# Tuning an antibody against a thioredoxin family protein

The target is a thioredoxin family protein from an uncultured Aquimarina species.

Target sequence: MYTEKEHLVLYDFISEHCLPCKMMKPTMVALKKRMKGKIDIVKISADESPDYAKALNLKSFPSFVLVKENNIIWRHSGMLSLKDFIEALNEFVTLKTK

Starting antibody Fv: VH: QVQLQQPGTDLVKPGASVKLSCKASGYKNMFVFLHWVKQRPGQGLEWIGNIFQFFGSENQNEKFKNKATLTVDKSSSTAYMHLSSLTSEDSAVYYCAIYDDDEDYWGQGTTLTVSS VL: DIVMTQSQKFMSTSVGDRVSVTCKASQNSHGYIAWYQQKPGQSPKALIYSAKKRESGVPDRFTGSGSGTDFTLTISDVQSEDLTEYFCEQRYFMPRTFGGGTKLEIK

The two are predicted to dock like this:
Amino acid sequence: MYTEKEHLVLYDFISEHCLPCKMMKPTMVALKKRMKGKIDIVKISADESPDYAKALNLKSFPSFVLVKENNIIWRHSGMLSLKDFIEALNEFVTLKTK
Amino acid sequence: QVQLQQPGTDLVKPGASVKLSCKASGYKNMFVFLHWVKQRPGQGLEWIGNIFQFFGSENQNEKFKNKATLTVDKSSSTAYMHLSSLTSEDSAVYYCAIYDDDEDYWGQGTTLTVSS
Amino acid sequence: DIVMTQSQKFMSTSVGDRVSVTCKASQNSHGYIAWYQQKPGQSPKALIYSAKKRESGVPDRFTGSGSGTDFTLTISDVQSEDLTEYFCEQRYFMPRTFGGGTKLEIK
């Protein structure tokens, strides 16, 4: 019913053959730092865990899925700049502060 | 403490059906696959299938498509495997497992005995 | 289905030895191989994933190696608690399949 803590998890789906994924490494490092204590970032290799691509209909990488309280509340396929990433995610971080 | 809780034993008659349960205790992440594995006495392991806890969508070993049906009750964090038309070949230990990026979790297994 | 062959069902070894358990896949499984330990009356315990990566909390004496179709679990400095059964599993092809197991026994 109630969760005492609303937990936000951003799943970062990557592939070993994904140049855009490698190019996003500095962005993901900066994002993790800026979202510390707000959003947990979990990296998942679609090569090691292919069932996720099927279950989530992932067509390209990187792909991002934001989950809150067992609901997908945001998705994005492809690269994002740090600025655009922060803008997209901040909408959900501030939802608790009415 | 995270635990996958399974009943220890179940005894059923040939031709019946059974519903085996696997309850996650202290594990809140439903964005994972829960796997079911069969082990007959003195033999190796056989993958039955898995279910994405989040959507309840399953991937199943074709060998078991007419034998096993996987479901999940998200509100109780309990996965179920329904086995139908039981024969002595279904007598086995059945494990549930979740592979997390931090740690693997295995149930203790349910020993199913199919006997007249 | 991909057949995973562990050709030796039993292997004799002694505490302190190095032993290697082999596993052969019927097709190239692209390194998506796991290794499990199973003690009598217990559930399997994952040791190795992706052929070479050690699971958290698994002692350094367990190492995985191999590529293509041929994979090996090596246990250096065998301990008495290691004298139990080991299974490989391929995770690349559906369905996932396990080897038949190799039981390490005292020499």

Residues are numbered sequentially along each chain, not by an antibody scheme. All structures and binding changes here are a model's predictions, not laboratory observations.

The site centers on a target helix spanning P50 to L56, with neighboring strands and loops. Initially, heavy-chain phenylalanines cover a largely hydrophobic patch that includes target Y52, A55, L56 and I72, while the light chain meets the acidic target residues D47 and E48. Each trial mutates the reference, meaning the best design so far.

## Trial 1: heavy-chain F33Q

For the F33Q variant, we'd expect much weaker binding than the reference's. In CDR-H1, F33 rests against target D51, Y52 and A55. With glutamine, no reliable pose emerges, perhaps because a flexible polar chain cannot replace a broad ring on the helix.

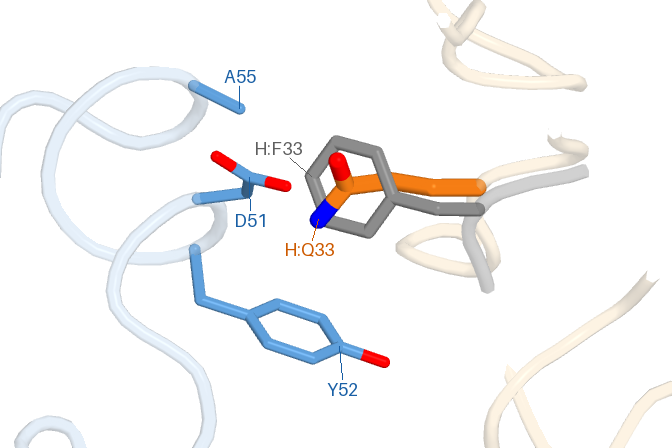
Heavy-chain F33Q on the reference pose near target D51, Y52 and A55, with the old side chain gray, the new one orange and target residues blue. These views use one predicted model apiece and draw its polar contacts as dashes; the discussion ignores those that don't recur across predictions.

## Trial 2: heavy-chain F31W

When F31W is introduced, the predicted complex is far weaker. F31, also in CDR-H1, nestles among target Y11, F13, Y52, L56, V65, V67 and I72, and its backbone hydrogen-bonds to Y52. Tryptophan leaves the pose uncertain, suggesting that this hydrophobic pocket cannot take a larger ring.

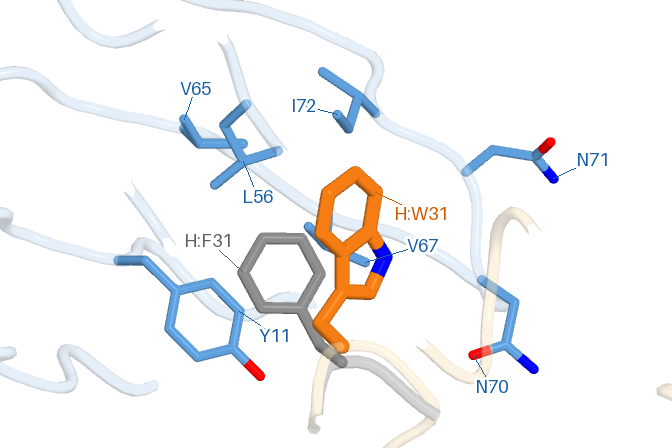
Heavy-chain F31W on the reference pose, with target Y11, L56, V67 and I72 among its neighbors.

## Trial 3: heavy-chain F33Y

Due to F33Y, the modelled interaction is severely undermined. Tyrosine keeps the ring that lay against target D51, Y52 and A55, yet the antibody cannot be placed confidently. Together with glutamine's result, this suggests a snug spot that accommodates polar groups poorly.

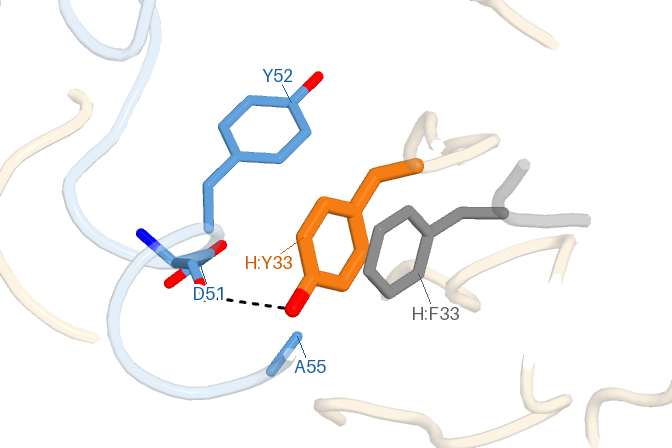
Heavy-chain F33Y beside target D51, Y52 and A55.

## Trial 4: heavy-chain F54I

Compared with the reference, the F54I variant is predicted to bind better. In CDR-H2, F54 touches target V67, N70, N71 and I72, whereas isoleucine touches only N70. However, heavy-chain K28 and M30 gain backbone hydrogen bonds to target N70, and heavy-chain F55 reaches target I72. The smaller side chain may let its neighbors settle closer. F54I is carried forward.

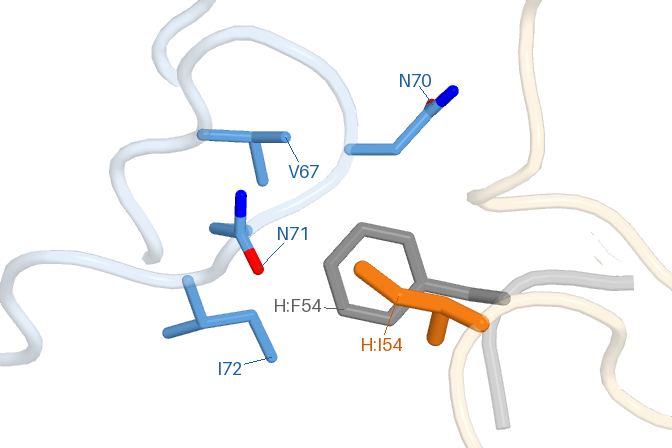
Heavy-chain F54I beside target V67, N70, N71 and I72.

## Trial 5: heavy-chain N29D+F33K

In the N29D+F33K variant, the antibody's predicted hold is far weaker. In CDR-H1, N29 only grazes target Y11 and N70, while F33 covers the helix. No dependable pose remains. Lysine might seem a partner for target D51, but it costs the ring; either mutation could be responsible.

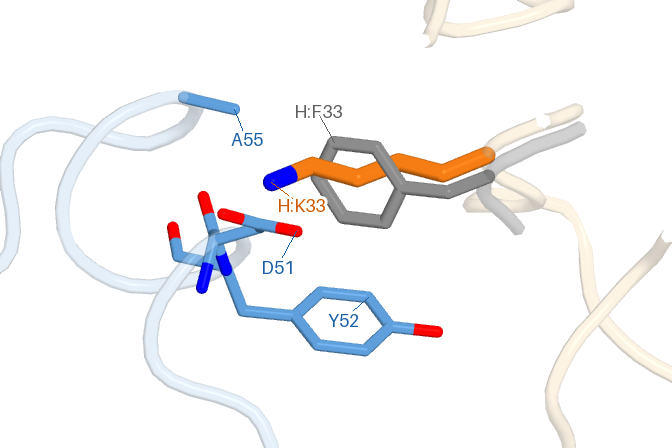
Heavy-chain F33K on the reference pose near target D51, Y52 and A55.

## Trial 6: heavy-chain F52H

With F52H, we'd expect binding well below the reference's. This CDR-H2 phenylalanine lies on target Y52, A55 and L56, and histidine yields no trustworthy pose. Its smaller, more polar ring probably suits that greasy surface poorly.

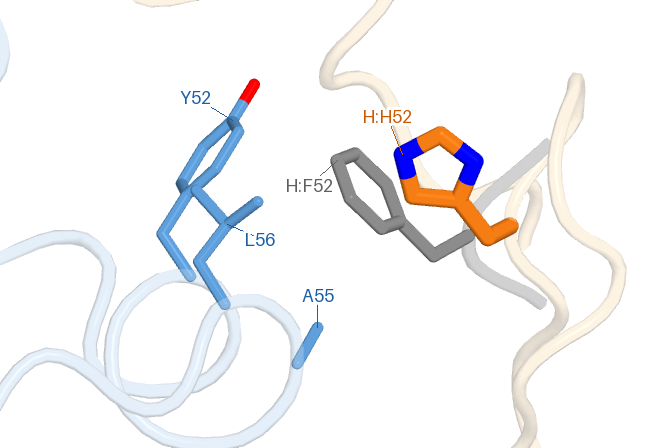
Heavy-chain F52H on the reference pose near target Y52, A55 and L56.

## Trial 7: heavy-chain H35T

Introducing H35T makes the computed complex much weaker, with no settled pose. H35 in CDR-H1 has no persistent target contact, so contacts do not explain the loss. It may support the surrounding loops.

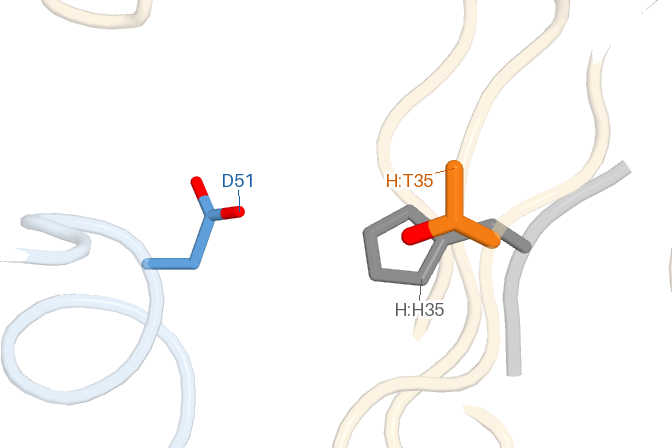
Heavy-chain H35T with target D51.

## Trial 8: heavy-chain N29F+N59Q

N29F+N59Q sharply undermines the predicted interaction. N29 brushes target Y11 and N70, and N59 in CDR-H2 hydrogen-bonds to target K54. The variant's pose is unresolved. Added bulk at 29 or a longer amide at 59 could be the cause, but the pair cannot separate them.

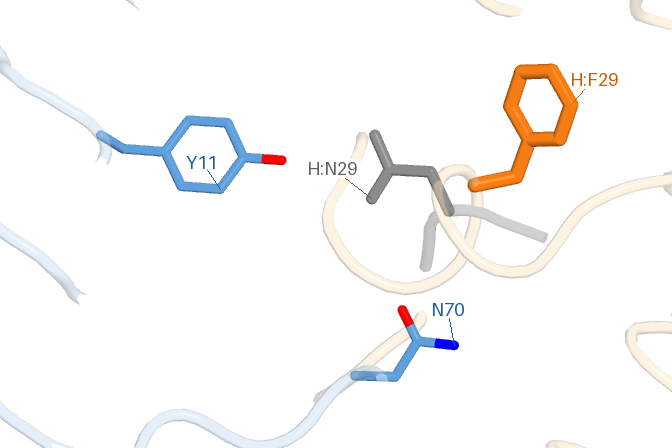
Heavy-chain N29F on the reference pose near target Y11 and N70.

## Trial 9: heavy-chain S57N

Set against the reference, S57N is predicted to bind far worse. At this CDR-H2 position, both residues only skim target A55. Elsewhere, heavy-chain K28 and M30 lose their hydrogen bonds to target N70, and heavy-chain F55 leaves target L56. Light-chain gains, including a salt bridge from K53 to target E16, apparently fail to compensate.

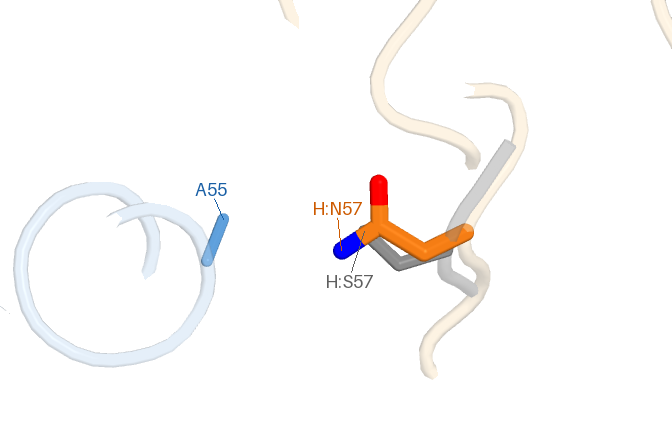
Heavy-chain S57N beside target A55.

## Trial 10: heavy-chain Y27N+Y99R

In the Y27N+Y99R variant, the modelled hold is stronger. Position 27 in CDR-H1 has no steady contact either way. In CDR-H3, Y99 had none either, but arginine lies against target E48, bringing positive charge to an acidic loop.

The pose shifts: heavy-chain F31 gains target I44, and light-chain Y32 gains target S49 and P50. Heavy-chain K28 and M30 lose their hydrogen bonds to target N70, as does heavy-chain N50 to target D51. Those bonds thus seem dispensable, which weakens them as an explanation for trial 9. Neither mutation can take sole credit, and both are kept.

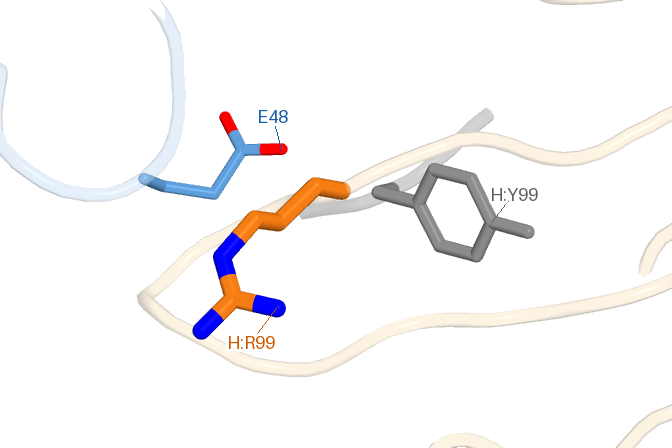
Heavy-chain Y99R beside target E48.

## Trial 11: heavy-chain F55E

For F55E, the expected binding is much weaker than the reference's. F55 in CDR-H2 rests on target I72. Glutamate touches target N71 and I72 and hydrogen-bonds to the backbone of N70 and I72. But the pose moves, and heavy-chain F31 loses target Y11, F13 and I44. The new contacts, including some from heavy-chain N29 and V32, seem a poor exchange for that hydrophobic packing.

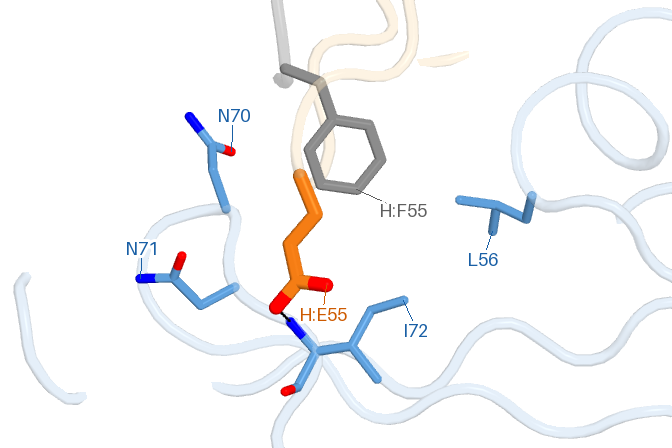
Heavy-chain F55E with target L56, N70, N71 and I72.

## Trial 12: heavy-chain F31D+F55G

When F31D+F55G is introduced, the modelled complex is far weaker and adopts a different pose. F31 filled the pocket, whereas aspartate lies against target K43 and hydrogen-bonds to its backbone. Glycine at 55 loses target I72. Removing both rings plausibly unseats the antibody, though their separate costs are unknown.

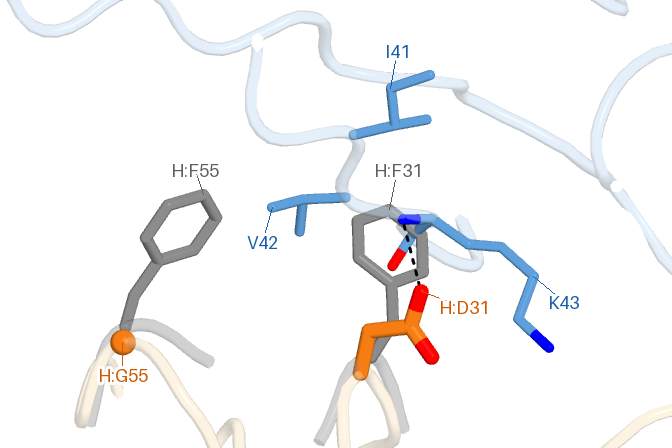
Heavy-chain F31D+F55G near target I41, V42 and K43, with the old binder laid onto the new pose.

## Trial 13: heavy-chain K28T

Due to K28T, the predicted interaction is reinforced. Neither residue at this CDR-H1 position makes steady contact with the target, and heavy-chain F31 even loses target V67. The contacts leave the gain unexplained. K28T joins the reference.

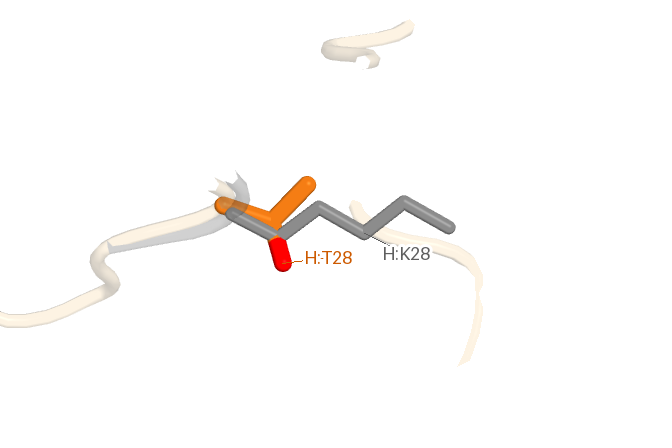
Heavy-chain K28T, with the old binder laid onto the new pose and no target residue close enough to draw.

## Trial 14: light-chain F93S

The F93S variant's predicted binding is about equivalent to the reference's. F93 in CDR-L3 has no lasting contact, and serine just brushes target K54, while light-chain R91 loses its packing against target S49. This ring appears to contribute little. The reference stays unchanged.

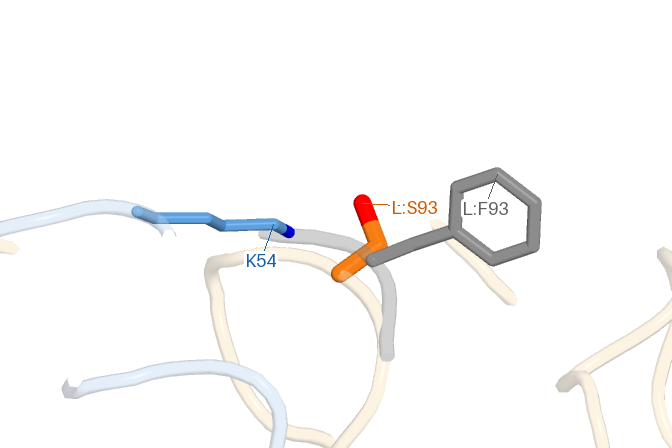
Light-chain F93S beside target K54.

## Trial 15: heavy-chain N29D

In the N29D variant, the computed hold is far weaker, with no convincing pose. N29 has no steady contact in this reference, so the cause is unclear; a change in loop shape or charge is possible. The result also cautions against blaming trial 5 on F33K alone.

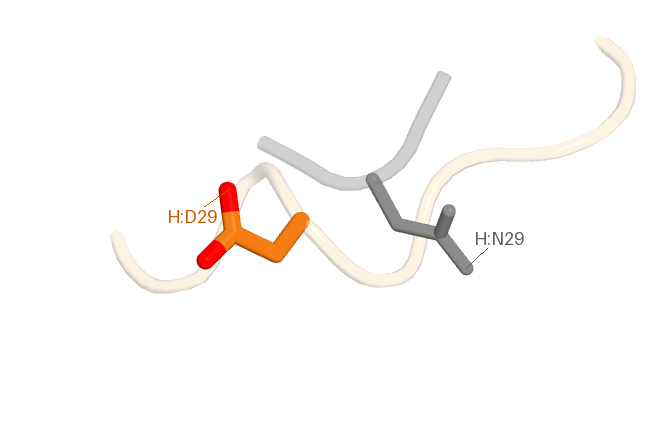
Heavy-chain N29D on the reference pose, with no target residue close enough to draw.

## Trial 16: heavy-chain D101G

For D101G, we'd expect weaker binding than the reference's. Neither residue at this CDR-H3 position holds a target contact. Heavy-chain N29 gains a hydrogen bond to target Y11, and heavy-chain F31 regains target V67. However, light-chain R91 loses its packing on target E48, and light-chain R96 its hydrogen bond to target S49. Glycine may loosen the loop that helps position these arginines.

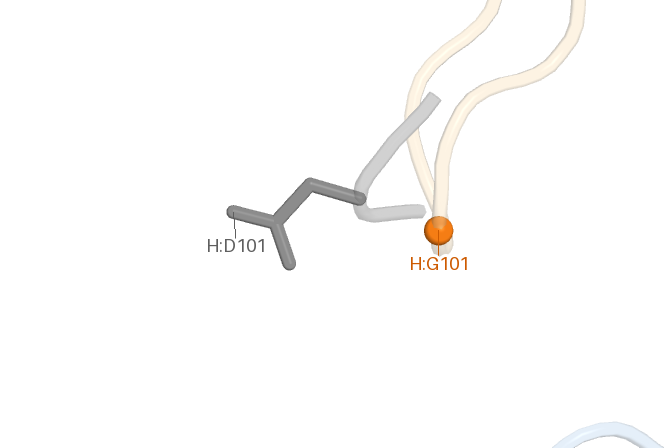
Heavy-chain D101G, with the old binder laid onto the new pose and no target residue close enough to draw.

## What this target wants

The best design carries heavy-chain Y27N+K28T+F54I+Y99R. It is predicted to bind far better than the start, with a confidently modelled interface.

Final sequence: VH: QVQLQQPGTDLVKPGASVKLSCKASGNTNMFVFLHWVKQRPGQGLEWIGNIFQIFGSENQNEKFKNKATLTVDKSSSTAYMHLSSLTSEDSAVYYCAIRDDDEDYWGQGTTLTVSS VL: DIVMTQSQKFMSTSVGDRVSVTCKASQNSHGYIAWYQQKPGQSPKALIYSAKKRESGVPDRFTGSGSGTDFTLTISDVQSEDLTEYFCEQRYFMPRTFGGGTKLEIK

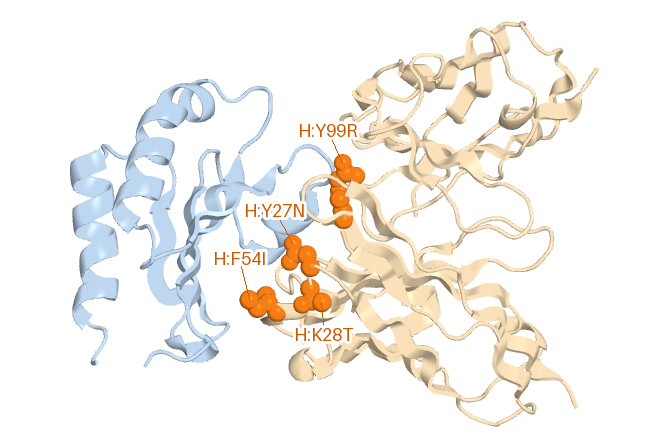
The final complex, with the target pale blue, the binder pale orange and the changed side chains as orange spheres.

On the hydrophobic patch, the predictions favor heavy-chain phenylalanines: F31 among target Y11, F13, I44, Y52 and L56, F33 and F52 along the helix, and F55 on target I72. At heavy-chain 54, they prefer isoleucine to phenylalanine.

Around the acidic residues, they favor positive charge. Heavy-chain R99, which arrived with Y27N, lies on target E48. Light-chain K53 forms salt bridges with target E16 and D47, R91 with E48, and R96 with E48 and D51, while light-chain Y32 covers target D47 to P50. These light-chain roles rest on modelled contacts, not direct substitutions.

The predictions argue against enlarging heavy-chain F31 or putting polar groups at heavy-chain 33, 52 or 55. They also favor keeping heavy-chain N29, H35, S57 and D101, where substitutions weaken predicted binding even though these residues make little or no contact with the target.